Mutating an antibody Fv against a HEPN domain-containing protein

The target was a HEPN domain-containing protein from Pseudomonadota: MDEKNNHYKELMSRMNSAHDQQFYLEACWFAYTVLEDRLLSALRQSGGPTYANHRPIRMLGKKMQEIRQRKRNDALLAAYFDDPLMDRIHKWKEDRNDLTHAMADGTKTMAEVDKAAYLLSMSAKKLVKDVCAAARRLKKNREKA

The starting design was an antibody Fv: VH: EVKLEESGGGLVQPGGSMKLSCAASGFTLSDYDIDWVRQSPEKGLEWVAEIESEFSNFAIHYAESVKGRFTVSRDDSKSSVYLQMNSLRAEDTGIYYCSGIYNTYWGQGTLVTVSA VL: QVVLTQSPGIMSASPGEKVTITCSASSSVKNVYWFQQKPGTSPKLWIYSTNRLDSGVPARFRGSGSGTSYSLTISRMEAEDAATYYCQQSESYPKTFGGGTKLEIK

Modelled complex:
């Protein structure tokens, strides 16, 4: 089914285009969405996209928490979404949150916000590539249960 | 306050070896690419090597002129990046800078002189 | 390798004059970065991503360009602007710098 693959690839294309047009905050927004999408894919390949009570796992942080829990009993998930990769996602997510707070509470000037967004967008491009690869490898090695 | 500080430069004979250090403070070193850049009157600014951030799984790149002779490494627990230089040549003479956070910050530089 | 050619290599300008320094790339790049260096000091990032001033850079500076043609402009020369300016590309390995433009005050 190409529909899902086209969705996140379109988001990646928009992330790259936004970055190239110097819309760095927007690029980070697309990057965040790609991370959410790809972690949902990992959950689908490792027990399903919901909690045991069938409630959706909606927030990036909650998806990461659930992946960390499932890794304890899923060697393939643990191999591709290893602790270093999960830590990289967490750090990027926290840096993005910190920037949002800095914009809202005025601890950075708009020029400082622009530079921080540029740096965060640069990091996002690298991180998103690795997360997409990890999700793709997990799905490939699960193929069909 | 973000700071980068190079050390380890000095005089060395051709064919010799030298190890440069770049001590970082005020930021998380593993978050960012670190470049080594050298400067000489003859060549101006010349990129030497890069070790990329954790976001790029610490990938390493070298200028062709130093490949096989220079090795970049990092020790994030010591907040430091290193440049091991072997088989040094006269053309390696220059001021060596480390530069981080996408070249926003530069150290003061350390002079390397390769002379008989 | 992308070769960056700066022009002029050296120039003088009086206070209040408009200054333009150019950086020409041998093949298309997405962005150019500008560094200022004064004697005895390290390079300082001045303009990132073609046209964004780094923190603390005076508003009289402007970066522009695309493709293979880039420039740094000072709308009105000040004495403290006397320095050597380097352009850089960092999207293709090896990363490359221009040869520099030494800007002097008359």
């Amino acid at each position: 089914m190409d529909e899902k693959n086209n969705h996140y690839k379109e988001l990646m294309s928009r992330m790259n285009s936004a970055h190239d047009q110097q819309f760095y905050l927007e690029a980070c927004w697309f990057a965040y969405t790609v991370l959410e999408d790809r972690l949902l894919s990992a959950l689908r390949q490792s027990g399903g996209p919901t909690y045991a009570n069938h409630r959706p796992i909606r927030m990036l942080g909650k998806k990461m928490q659930e992946i960390r829990q499932r890794k304890r009993n899923d060697a393939l998930l643990a191999a591709y979404f290893d602790d270093p990769l999960m830590d990289r996602i967490h750090k990027w997510k926290e840096d993005r949150n910190d920037l949002t707070h800095a914009m809202a509470d005025g601890t950075k000037t708009m020029a400082e916000v622009d530079k921080a967004a540029y740096l965060l967008s640069m990091s996002a491009k690298k991180l998103v590539k690795d997360v997409c690869a990890a999700a793709r490898r997990l799905k490939k090695n699960r193929e069909k249960a | 306050e973000v700071k980068l500080e190079e050390s380890g430069g000095g005089l060395v004979q051709p064919g010799g070896s030298m190890k440069l250090s770049c001590a970082a403070s005020g930021f998380t070193l593993s978050d960012y690419d670190i470049d080594w850049v050298r400067q000489s009157p003859e060549k101006g600014l010349e990129w030497v090597a890069e070790i990329e951030s954790e976001f790029s799984n610490f990938a390493i790149h070298y200028a062709e002129s130093v490949k096989g002779r220079f090795t970049v490494s990092r020790d994030d627990s010591k907040s430091s990046v290193y440049l091991q230089m072997n088989s040094l040549r006269a053309e390696d003479t220059g001021i060596y800078y480390c530069s981080g956070i996408y070249n926003t910050y530069w150290g003061q530089g350390t002079l390397v002189t390769v002379s008989a | 390798q992308v070769v960056l050619t700066q022009s002029p290599g050296i120039m003088s300008a009086s206070p209040g004059e408009k200054v333009t320094i150019t950086c020409s790339a041998s093949s298309s790049v997405k962005n150019v970065y500008w560094f200022q260096q004064k004697p005895g000091t390290s390079p300082k990032l001045w303009i990132y991503s073609t046209n964004r001033l780094d923190s603390g850079v005076p508003a009289r500076f402007r970066g522009s360009g695309s493709g293979t043609s880039y420039s740094l402009t000072i709308s009105r020369m000040e004495a403290e602007d006397a320095a050597t300016y380097y352009c850089q590309q960092s999207e293709s390995y090896p990363k490359t710098f221009g040869g520099g433009t030494k800007l002097e005050i008359k």

Every structure and every effect on binding described here was computed by a model, and none was measured. Binder residues are marked heavy or light and numbered sequentially along each chain, not by an antibody scheme.

The Fv sat on a mostly helical surface. Heavy D31, D33 and E52 and light D54 formed salt bridges with target lysines, while light K30 paired with target D20. Heavy F55 lay against target R88, W92, S123 and L127, and heavy Y102 against target L119 and M122. The light chain added hydrogen bonds to target Q22, Y24, K115 and Y118. Each step mutated the incumbent, the best design so far.

1. Heavy F to I at position 55 and heavy Y to V at position 102 gave a variant that gained greatly in predicted affinity and became the incumbent. Heavy I55 kept its backbone hydrogen bond to target R88 and nestled against target K91, W92, S123 and L127. Heavy V102 left target M122 for K115 and Y118, retaining L119. Compact branched side chains may have fitted better, outweighing a lost salt bridge from heavy D33, but neither mutation was tested alone.

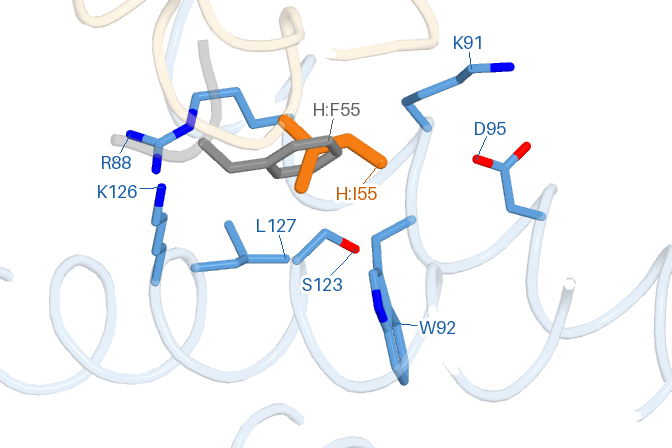
Heavy F to I at position 55 near target W92, S123 and L127, with the old side chain gray, the new one orange and target residues blue. In every panel, a dashed line is a polar contact in that particular model; only those that persist from model to model count as bonds in the text.

2. Under heavy E to F at position 52 and light N to L at position 51, the modelled interface became far weaker. A salt bridge to target K126 and a hydrogen bond to target Q22 each gave way to simple packing. Nonpolar side chains probably made poor substitutes beside these polar groups.

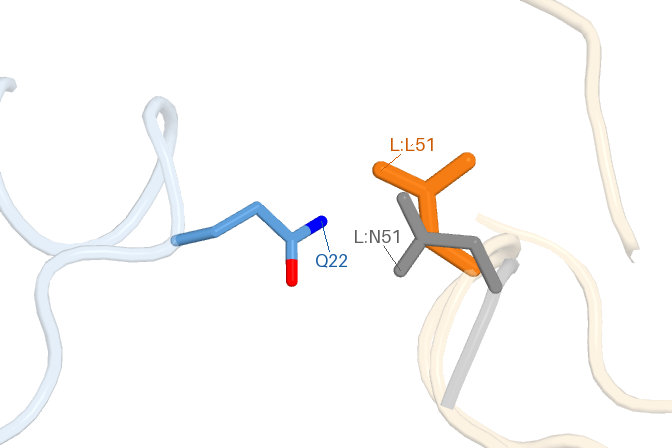
Light N to L at position 51 beside target Q22.

3. After heavy N to W at position 57 and light S to N at position 49, the binder was predicted to hold on far more loosely than the incumbent. Heavy N57 had rested on target R88, and light S49 had hydrogen-bonded to target Q22 and Y24. Larger residues may have crowded either site, but the variant could not be placed reliably enough to tell.

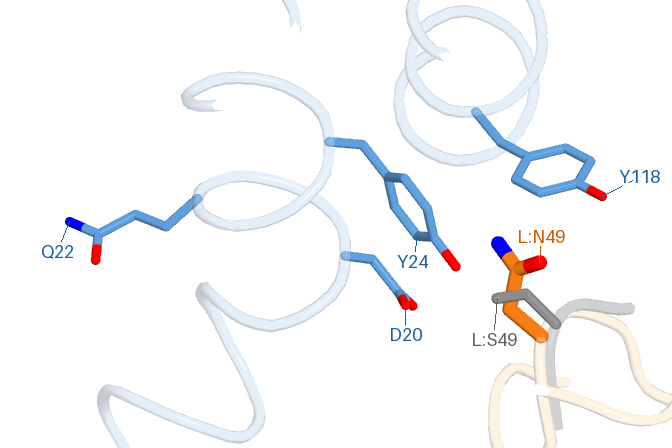
Light S to N at position 49 among target Q22, Y24 and Y118.

4. When light K to L at position 30 and light N to Q at position 31 went in, predicted affinity held, and the incumbent stayed. Leucine still touched target D20 without the salt bridge, while position 31 only grazed target Y118 either way. That bridge therefore seemed dispensable.

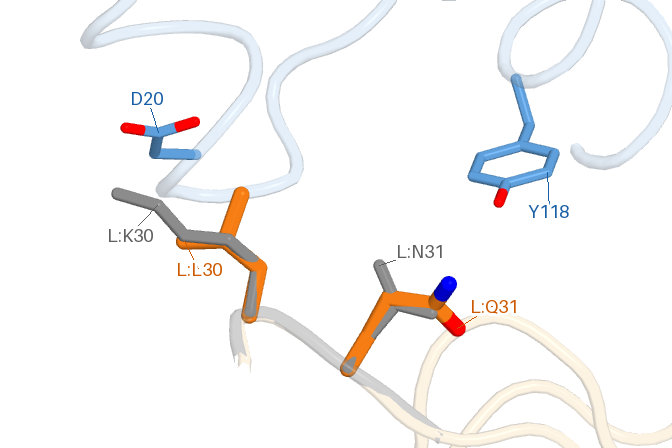
Light K to L at position 30 and N to Q at position 31, with target D20 and Y118.

5. Heavy S to T at position 56, with light N to M at position 31, impaired predicted binding. Threonine pressed more closely on target S123 and K126, and methionine remained at the fringe of target Y118. These contacts did not explain the loss.

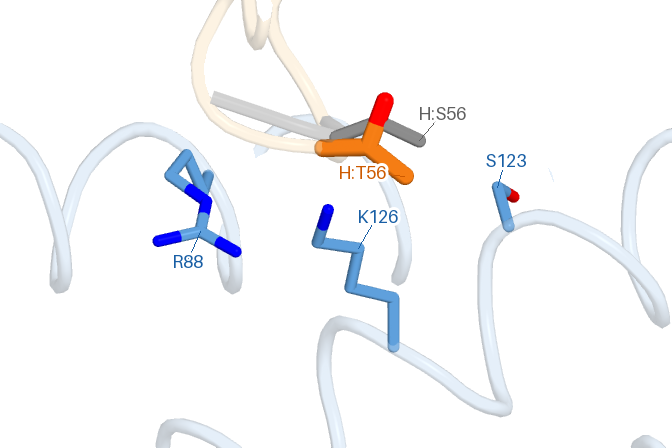
Heavy S to T at position 56 near target R88, S123 and K126.

6. The variant with heavy N to Y at position 57 and light K to H at position 30 lost much predicted affinity. Tyrosine lay on target P84 instead of R88, and histidine gave up the salt bridge to target D20. Since losing that bridge had been tolerated in step 4, tyrosine was the likelier cause.

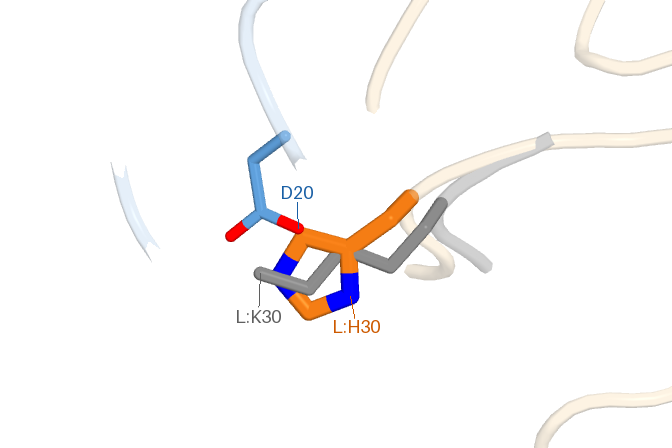
Light K to H at position 30 beside target D20.

7. Under heavy I to Y at position 55 and heavy T to Q at position 104, the computed interface became weaker. Tyrosine gained a hydrogen bond to target D95 but lost target L127. Glutamine kept the hydrogen bond to target K115 without threonine's packing. The new polar contact apparently did not repay the lost nonpolar ones.

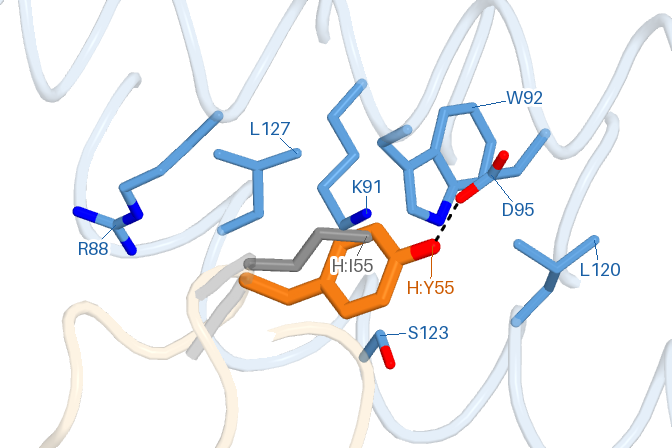
Heavy I to Y at position 55 among target W92, D95 and L127.

8. After light Y to D at position 33 and light S to D at position 49, the binder was expected to grip more loosely than the incumbent. Light D49 preserved serine's contacts, but light D33 lost both the hydrogen bond and the packing with target Y118. Aspartate was probably too short to replace the ring.

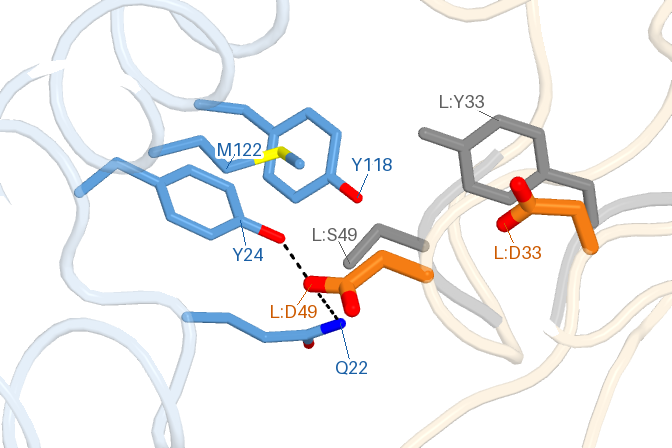
Light S to D at position 49 and Y to D at position 33, with target Q22, Y24 and Y118.

9. With heavy I to L at position 101 and heavy T to Q at position 104, predicted affinity stayed about level, and neither mutation was kept. Both positions drew away from target K115, while heavy V102 gained a backbone hydrogen bond to it, perhaps compensating. Glutamine being tolerated here pointed to tyrosine as the problem in step 7.

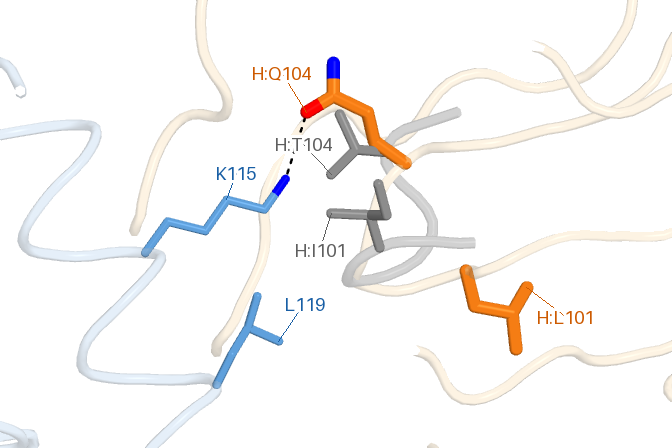
Heavy T to Q at position 104 and I to L at position 101, with target K115 and L119.

10. Heavy I to S at position 55, with light N to T at position 51, severely impaired modelled binding. Threonine maintained the hydrogen bond to target Q22, but serine surrendered the packing against target K91, W92, S123 and L127. It was probably too small and polar to cover that patch.

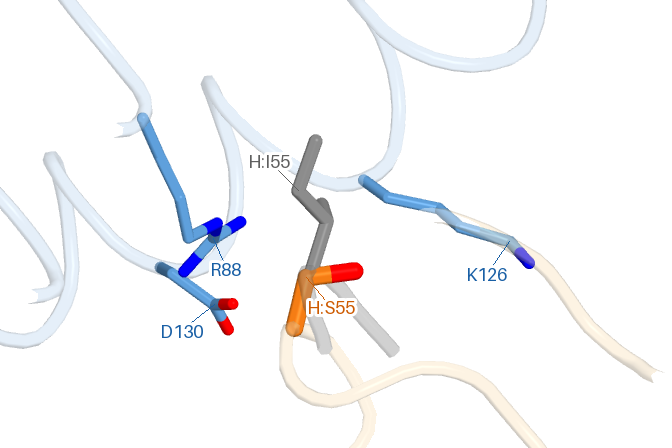
Heavy I to S at position 55 near target R88, K126 and D130, with the old binder overlaid on the new pose.

11. The variant with heavy D to E at position 33 and heavy N to D at position 57 gained predicted affinity and became the incumbent. Heavy E33 only brushed target L119. Heavy D57 stayed against target R88 and added a salt bridge to it, despite the like charge of target D130 nearby. Adding charge without bulk plausibly helped, though other contacts moved too: heavy S56 and A59 settled on target K126 as heavy E52 lost its bridge there.

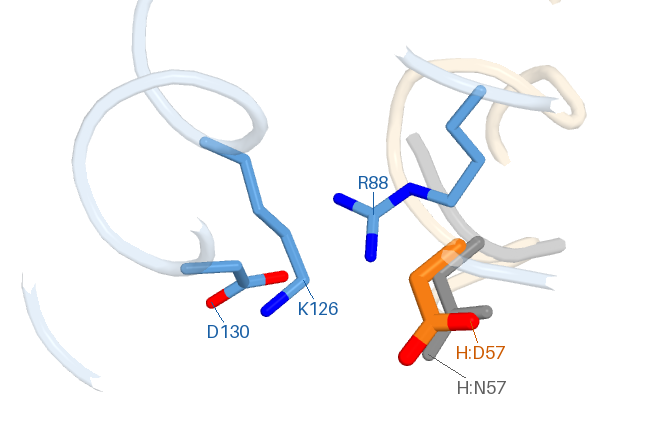
Heavy N to D at position 57 with target R88, K126 and D130.

12. Under heavy D to Q at position 57 and light S to Y at position 49, the predicted interface became far weaker. Glutamine removed the charge facing target R88, and tyrosine put a large ring where serine had bonded to target Q22 and Y24. Either could have hurt, but no trustworthy arrangement of the complex emerged.

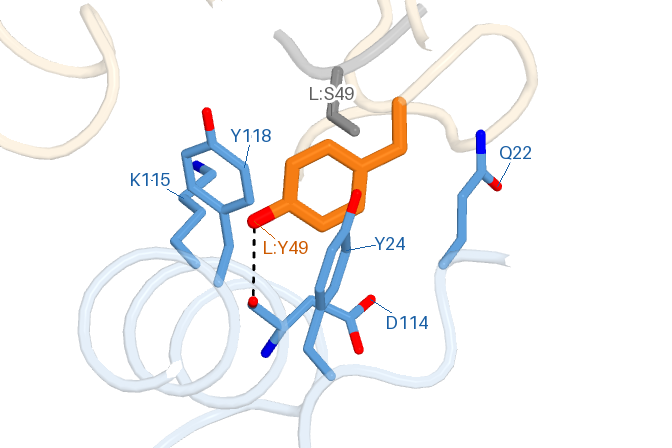
Light S to Y at position 49 among target Q22, Y24 and Y118.

13. After heavy D to Y at position 57 and light E to S at position 91, the modelled binder held on far more loosely than the incumbent. Tyrosine forfeited the salt bridge to target R88. Serine lost glutamate's hydrogen bonds to target H19 and Y118 and its contact with target M122. Both acids may have mattered.

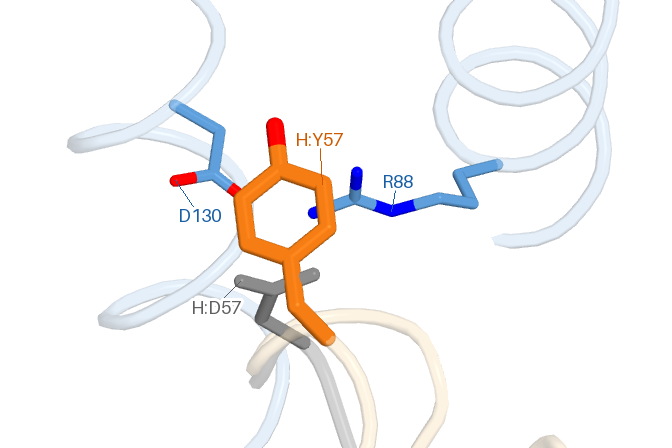
Heavy D to Y at position 57 near target R88 and D130, with the old binder overlaid on the new pose.

14. When heavy E to R at position 54 and light R to N at position 52 went in, predicted affinity fell steeply. Backbone hydrogen bonds involving target R88 and Q22 disappeared. Removing an acid from beside target D87 might have eased repulsion, but apparently too little to compensate.

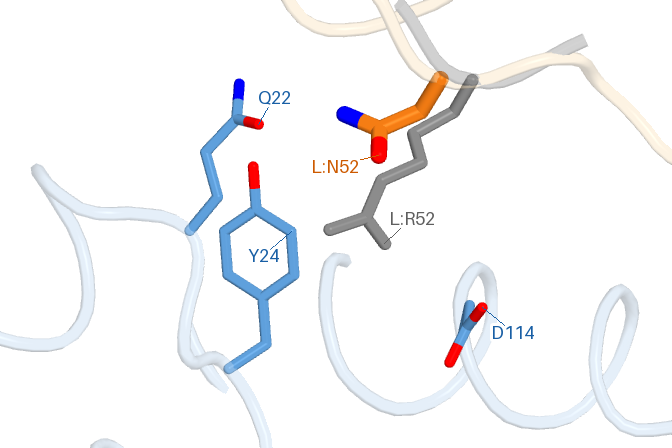
Light R to N at position 52 near target Q22, Y24 and D114.

15. Heavy D to F at position 31, with heavy S to P at position 56, greatly impaired computed binding. Phenylalanine lay against target R88 and K91 without aspartate's salt bridge, and proline left target K126. The binder shifted, and heavy I55 lost its backbone hydrogen bond to target R88, possibly because proline constrained the loop.

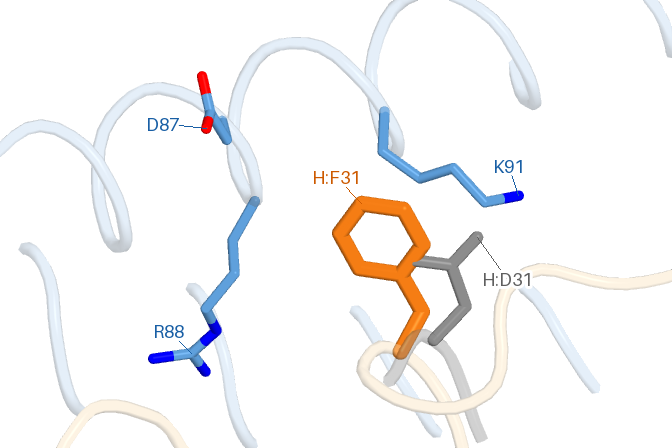
Heavy D to F at position 31 near target D87, R88 and K91, with the old binder overlaid on the new pose.

16. The variant with heavy D to N at position 31 and heavy I to Y at position 55 lost a great deal of predicted affinity. The salt bridge to target K91 became a hydrogen bond, and tyrosine again traded target L127 for D95. The larger drop than in step 7 hinted that the charge mattered, although the incumbents differed.

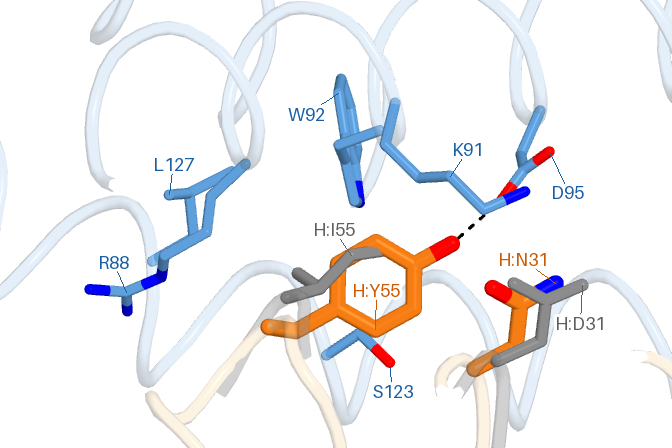
Heavy I to Y at position 55 and D to N at position 31, with target K91, D95 and L127.

The best design came from step 11 and was predicted to bind far better than the start, with a confidently modelled interface. It carried heavy E33, I55, D57 and V102: VH: EVKLEESGGGLVQPGGSMKLSCAASGFTLSDYEIDWVRQSPEKGLEWVAEIESEISDFAIHYAESVKGRFTVSRDDSKSSVYLQMNSLRAEDTGIYYCSGIVNTYWGQGTLVTVSA VL: QVVLTQSPGIMSASPGEKVTITCSASSSVKNVYWFQQKPGTSPKLWIYSTNRLDSGVPARFRGSGSGTSYSLTISRMEAEDAATYYCQQSESYPKTFGGGTKLEIK

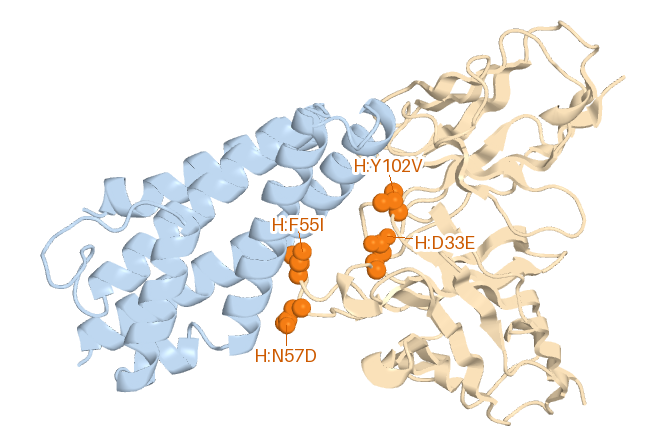
The final complex, with the target pale blue, the binder pale orange and the mutated side chains as orange spheres.

Because mutations came in pairs, preferences at single positions remained inferences. On the heavy chain, the predictions favored branched nonpolar residues: isoleucine at 55 against target W92 and L127, and valine at 102 against target Y118 and L119. They also favored aspartates at heavy 31 and 57, facing target K91 and R88. On the light chain, they favored keeping Y33 and E91 beside target Y118, and the small S49 and hydrogen-bonding N51 and R52 around target Q22. Light 30 and 31 and heavy 101 and 104 tolerated some change. The predictions went against designs with tyrosine or serine at heavy 55, proline at heavy 56, aromatics at heavy 57 or larger residues at light 49, and against those that removed the acids facing this basic surface.